The target is an immunity protein 63 domain-containing protein from Bacteroidota.

Target sequence: MTLKEIKNKTLEIAEIINASPKLLPTFGHSVDGAHPHIESDSRGLHYLIIERGQELDRKTTTEIDELMFWIFNDVTFNISTQYELENRVKNKDCRRLMFSKQEELLGLINNDWKVREQKNHESILIRHPFDDFSSIRADFTKELRDSGMDNDIAWKKACDKYPLP

Starting minibinder sequence: MRRRFTSEELREIARGFLERYASGLSFEAREVIIQMALSKYRGSIEYFLYVLSRLARRYEDYELRR

The two are predicted to dock like this:
Amino acid sequence: MTLKEIKNKTLEIAEIINASPKLLPTFGHSVDGAHPHIESDSRGLHYLIIERGQELDRKTTTEIDELMFWIFNDVTFNISTQYELENRVKNKDCRRLMFSKQEELLGLINNDWKVREQKNHESILIRHPFDDFSSIRADFTKELRDSGMDNDIAWKKACDKYPLP
Amino acid sequence: MRRRFTSEELREIARGFLERYASGLSFEAREVIIQMALSKYRGSIEYFLYVLSRLARRYEDYELRR
């Protein structure tokens, strides 16, 4: 499948969720800032993250639908982080809104993608549980440190009052 | 050094990074973008920090405009 065909399919899907063209990968070349780019060769379809000439991540598939999932997983991540910024709920883990919004957007494209990402989010939350106290704990730690408390002691006291999940 | 960090280790690394490279962000914004970046950690600390730096730039712009 050519880069032109891949780009055209990406643009079709982007319209479904009203994604800004700025959120899409580049095709056949990279740009700075760890922005994803797409390459195609005899080994398959490649989703690449490159920064200052260093390959940070590479995923390869022979299936166009898998590549499209990788692209729109990133696109919907970026949309959902902006959504959370604009709709933040105080004293709640930002991932509550962010994960929900991302799953919703993927579901508009493909319900199997929504379910796939829901499972991925569940897996992430096992390793990194929701932490509704993270901001208030950080603020309290700073207050204690500003009052002259040792850094490690301040953190321990803040965790006693605002427990880690 | 371990290749896979715990949640607390990643947060500590991220806080140090943001203090050095994005000290203009409020502590609230720092904690928010750390939570967002955690969803992108799959074993590569280098990729995690690049995600974090991009979020930091976006949030710095947002805070300055408010």

All structures and outcomes here are computed predictions, and none has been checked by experiment.

What happens when L55Y replaces the binder's Leu55, which rests against target Thr81 from the third helix? The variant is predicted to bind far more weakly than the starting design, which remains the working design. No reliable complex emerges, perhaps because the long, rigid tyrosine cannot fit where leucine sits.

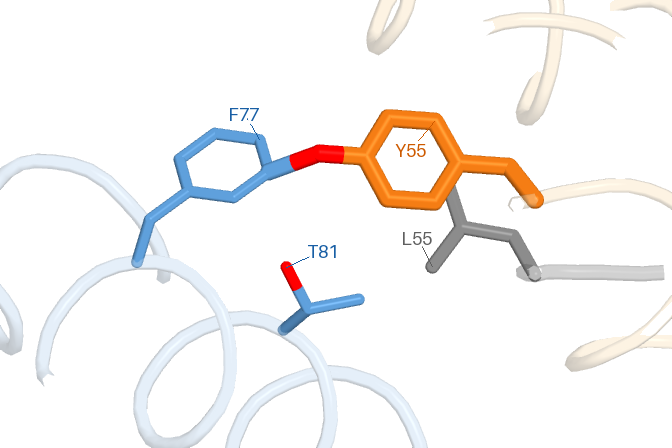
L55Y near target Phe77 and Thr81, with the old side chain in gray, the new one in orange and target residues in blue. Each close-up shows one of several predicted models, with close polar atoms joined by dashes; the description keeps to bonds found in a majority of the models.

Does A14G matter, given that Ala14 in the binder's first helix makes no consistent contact with the target? The mutation is expected to enhance affinity, and it enters the working design. Gly14 has no regular partner on the target either, so the contacts do not explain the gain.

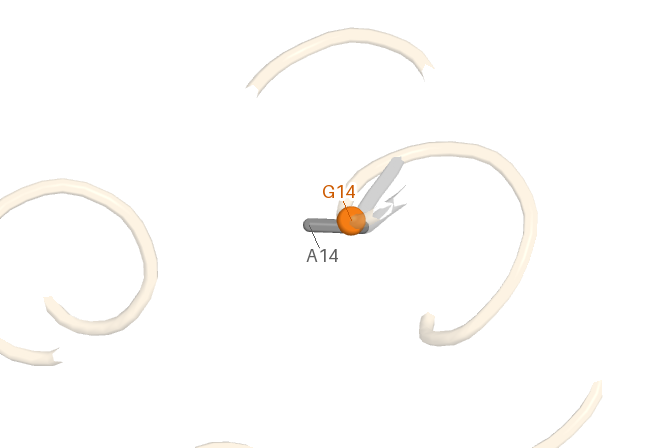
A14G, with no target residue near enough to be drawn.

How does M36L fare in the second helix, where the binder's Met36 nestles among target Thr81, Glu84, Cys94 and Met98? It is predicted to be damaging, so methionine stays. Leu36 keeps three of those partners but loses Glu84, and binder Glu31 parts from target Ser135. The branched leucine probably lacks the reach and flexibility to fill this site.

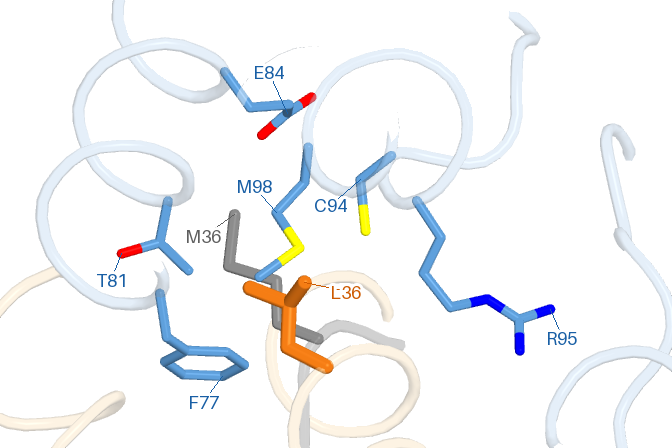
M36L among target Phe77, Thr81, Glu84, Cys94, Arg95 and Met98.

What does E28Q do in the same helix, where the binder's Glu28 only grazes target Arg88, Ser135 and Asp139? This variant is predicted to bind more weakly and is set aside. Gln28 does gain a hydrogen bond to Asp139, but that may not make up for losing a negative charge near the positive Arg88.

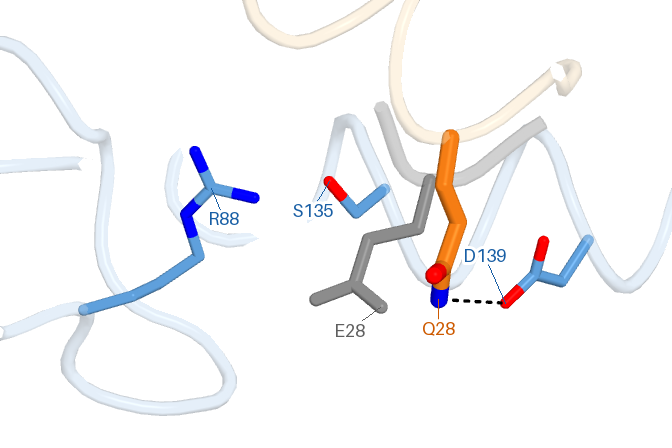
E28Q beside target Arg88, Ser135 and Asp139.

What if M36H and Y50L come together? The binder's Met36 lies against target Thr81, Glu84, Cys94 and Met98, while its Tyr50, in the third helix, touches target Ala34, Ile49 and Leu56 and hydrogen-bonds to the Ala34 backbone. The pair is expected to reduce affinity sharply and is dropped. The binder can no longer be placed with confidence. A polar ring may suit methionine's largely nonpolar site poorly, though this trial cannot separate the two mutations.

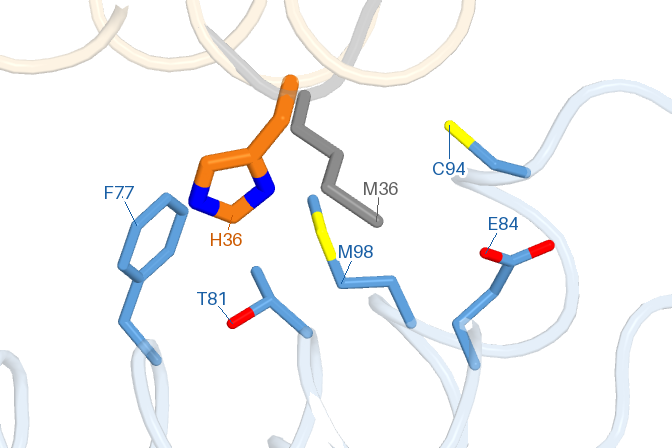
M36H laid onto the earlier design's pose, with target Phe77, Thr81, Glu84, Cys94 and Met98.

How does the interface respond to S39W, at a small second-helix serine of the binder that touches target Phe99? The mutation is predicted to be severely damaging, and Ser39 is retained. There is no dependable model of the bound variant, but tryptophan is plausibly too bulky for the available space.

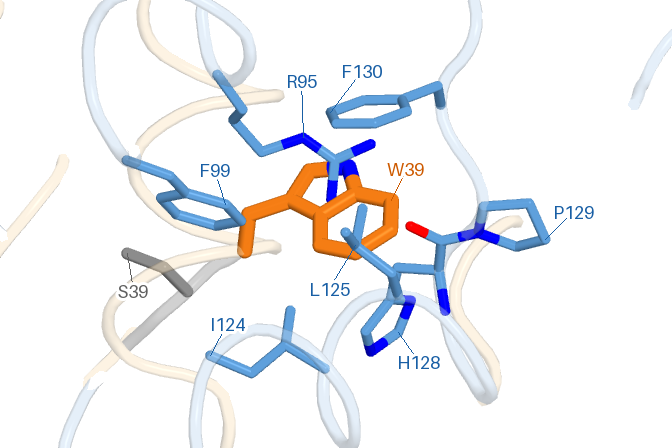
S39W laid onto the earlier design's pose, with target residues including Arg95, Phe99, Ile124 and His128.

What comes of combining E28K and M36E? The binder's Glu28 sits at the fringe of target Arg88, Ser135 and Asp139, and its Met36 meets target Thr81, Glu84, Cys94 and Met98. The variant is predicted to bind much more weakly, so neither mutation is kept. It yields no trustworthy complex, and either change could be responsible: Lys28 may repel Arg88, while Glu36 would bring a negative charge beside Glu84 and nonpolar side chains.

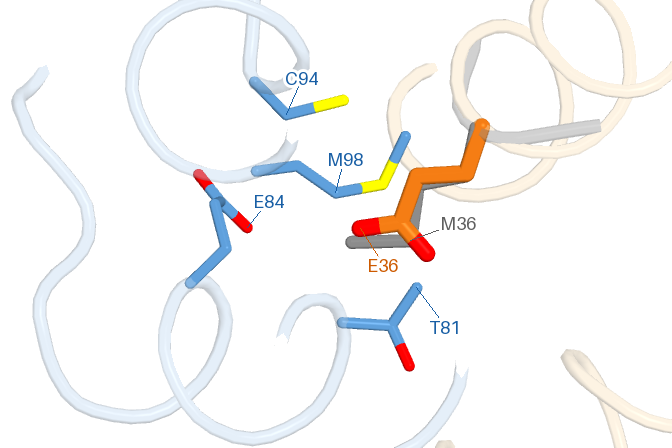
M36E laid onto the earlier design's pose, with target Thr81, Glu84, Cys94 and Met98.

What is the effect of Q35L in the second helix? The binder's Gln35 touches target Asp93 and Cys94, and hydrogen-bonds to Asp93 and the backbone of target Asp131. With leucine the design is predicted to bind more tightly, and Q35L joins A14G in the working design. Leu35 lies against target Cys94 and Arg95, suggesting that nonpolar packing is worth more here than the lost hydrogen bonds.

Shifts elsewhere may contribute. Target Arg145 gains a salt bridge with binder Glu19 and contact with binder Phe27. Binder Arg11 trades one like-charged target neighbor, Arg95, for another, Arg137, and binder Glu31 leaves target Ser135.

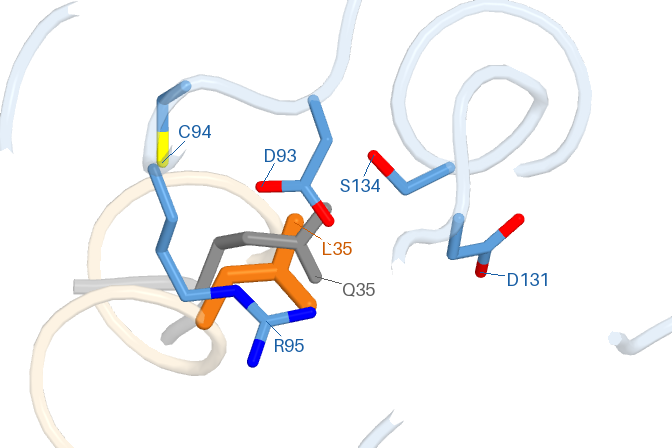
Q35L with target Asp93, Cys94, Arg95, Asp131 and Ser134.

Where do V32A and Y50K lead? The binder's Val32, in the second helix, contacts target Arg88 and Cys94, and its Tyr50 contacts target Ala34 and Leu56. Affinity is expected to stay about level, and the working design is unchanged. Ala32 keeps only Cys94, while Lys50 touches target Gly33, Ala34 and Glu51, forming a salt bridge with the last. Binder Tyr59 gains a hydrogen bond to target Glu84, and binder Ser39 loses target Phe99. These gains and losses may cancel.

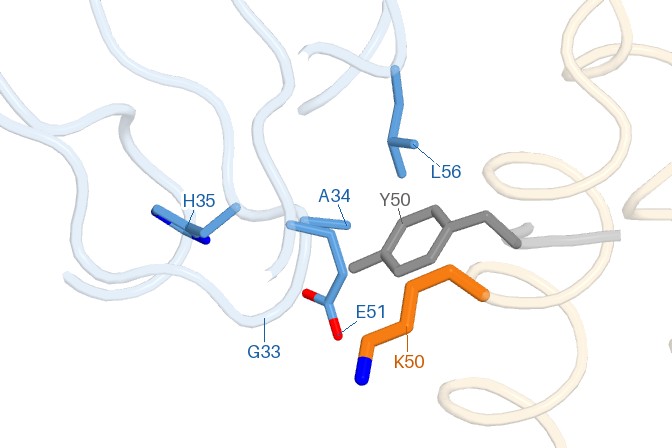
Y50K near target Gly33, Ala34, His35, Glu51 and Leu56.

How does Y50L behave alongside R58H? The binder's Tyr50 leans on target Ala34 and Leu56, and Arg58, further along the third helix, hydrogen-bonds to target Asn78 and Thr81. The pair is predicted to be tolerated, with no clear gain, and is not adopted. Leu50 touches target Ala34, Glu51 and Leu56, and His58 hydrogen-bonds to target Gln82, so new contacts seem to stand in for old ones. This makes M36H the likelier cause of the earlier loss with Y50L, although the surrounding sequence differs.

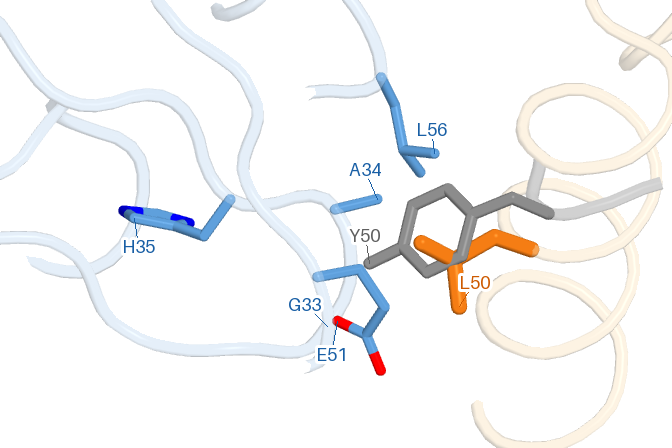
Y50L near target Gly33, Ala34, His35, Glu51 and Leu56.

What happens when E28L and E46K remove two of the binder's acidic residues? Glu28 now forms a salt bridge with target Arg88, touches target Ser135 and lies near the like charge of target Asp139. Glu46, in the third helix, only brushes target Gln54 and Leu56. The variant is predicted to bind about as tightly, and both glutamates stay. Leu28 rests against Ser135 and Asp139, and Lys46 against Gln54 and Leu56. Added packing and reduced repulsion may offset the lost salt bridge.

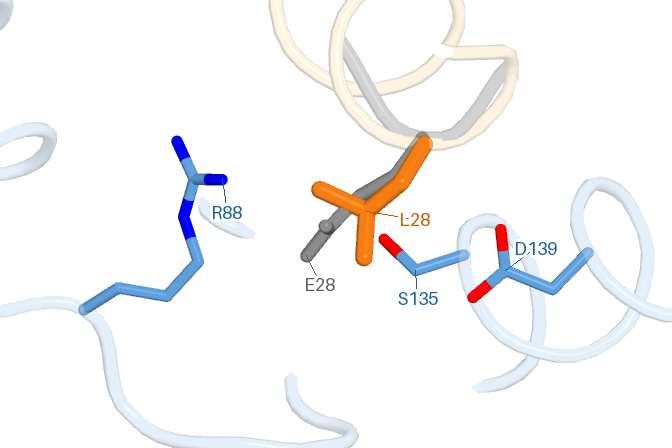
E28L beside target Arg88, Ser135 and Asp139.

What does S7E do in the first helix, where the binder's Ser7 touches and hydrogen-bonds to target His128? It is expected to reduce affinity greatly and is discarded. Glu7 keeps both interactions, so these alone do not account for the loss. However, binder Glu8 separates from target Leu164, and binder Glu19 and Phe27 from target Arg145. The larger, charged side chain may shift the binder, at a cost that new contacts from its Lys40 and Arg58 to target Asn73 and Asn78, respectively, do not repay.

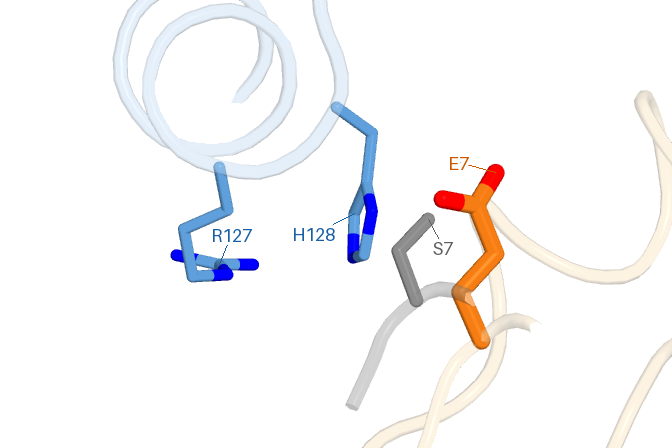
S7E next to target Arg127 and His128.

How does R15I turn out, given that Arg15 in the binder's first helix lies against target Trp155? The change is predicted to be highly damaging, so arginine remains. Ile15 finds no stable partner, binder Glu8 loses target Leu164, and binder Arg11 loses its salt bridge to target Asp131 while also moving away from target Arg137. Arginine's long chain and flat, charged tip suit an aromatic ring, and isoleucine is probably too short to hold this helix in place.

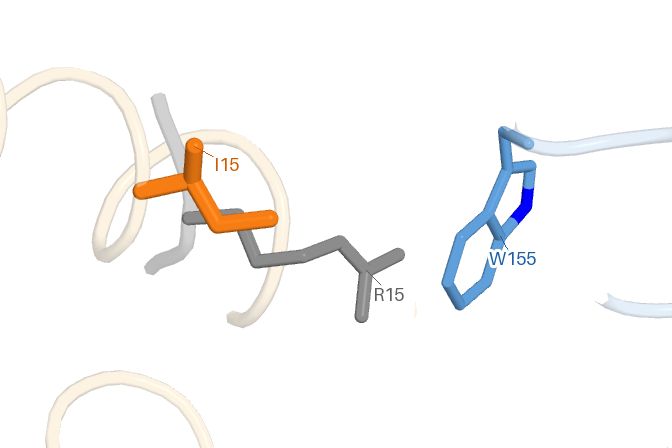
R15I next to target Trp155.

What about Y50A together with R58Q? The binder's Tyr50 touches target Ala34 and Leu56 and hydrogen-bonds to the Ala34 backbone, while its Arg58 hydrogen-bonds to target Asn78 and Thr81. The combination is predicted to be advantageous, and both mutations pass into the working design. Ala50 touches target Glu51, and Gln58 hydrogen-bonds to target Thr81 and Gln82 while resting on target Leu85. The shorter amide may match this target helix better than arginine does, but neither mutation can be credited alone.

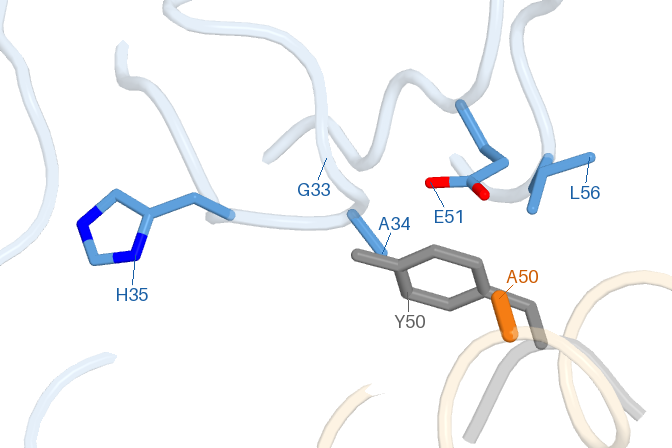
Y50A near target Gly33, Ala34, His35, Glu51 and Leu56.

Does R54K make a difference in the third helix, where the binder's Arg54 skims the target loop of Gly33, Ala34 and His35? Expected affinity is essentially unchanged, and Arg54 stays. Lys54 touches Ala34 and hydrogen-bonds to its backbone, but such a bond from a flexible side chain may offer little over bonding to water.

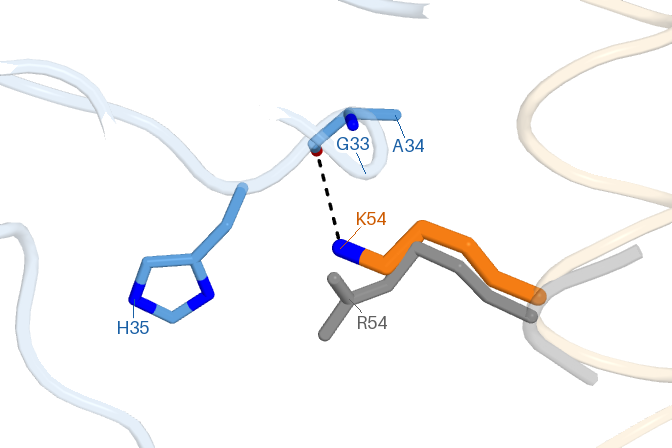
R54K beside target Gly33, Ala34 and His35.

What follows from S39V with E63A? The binder's Ser39 touches target Phe99, and its Glu63, in the third helix, has no lasting target contact. The two are predicted to be tolerated without real benefit and are not carried forward. Val39 reaches target Phe77, Arg95 and Phe99, while Ala63 still lacks a partner. Position 39 apparently has room for a modest side chain, though more contacts need not mean a better design.

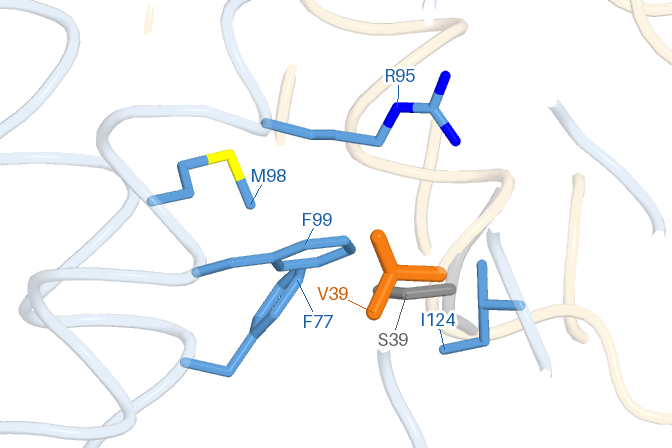
S39V among target Phe77, Arg95, Met98, Phe99 and Ile124.

The best design overall carries A14G, Q35L, Y50A and R58Q, and is predicted to bind far more tightly than the starting design.

Final sequence: MRRRFTSEELREIGRGFLERYASGLSFEAREVIILMALSKYRGSIEYFLAVLSRLARQYEDYELRR

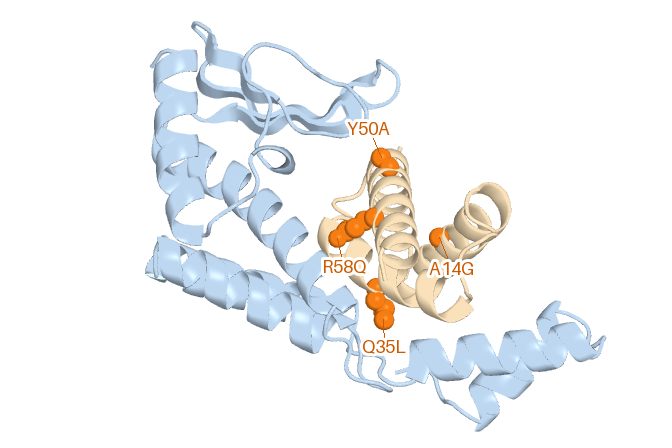
The final complex, with the target in pale blue, the binder in pale orange and side chains that differ from the start as orange spheres.

For this target, the predictions favor a nonpolar center on the binder's second helix: methionine at 36 against target Thr81, Glu84, Cys94 and Met98, leucine at 35 against target Cys94 and Arg95, and a small residue at 39 beside target Phe99. On the first helix they favor serine at 7 by target His128, arginine at 15 on target Trp155 and, for unclear reasons, glycine at 14. On the third they favor leucine at 55 against target Thr81, and glutamine at 58, bonding to target Thr81 and Gln82, combined with alanine at the fairly permissive position 50.

The predictions argue against large aromatic residues at binder positions 39 and 55, replacing Met36, glutamate at 7 and isoleucine at 15. At 28, glutamate near target Arg88 is preferred to glutamine, although leucine is tolerated when paired with E46K.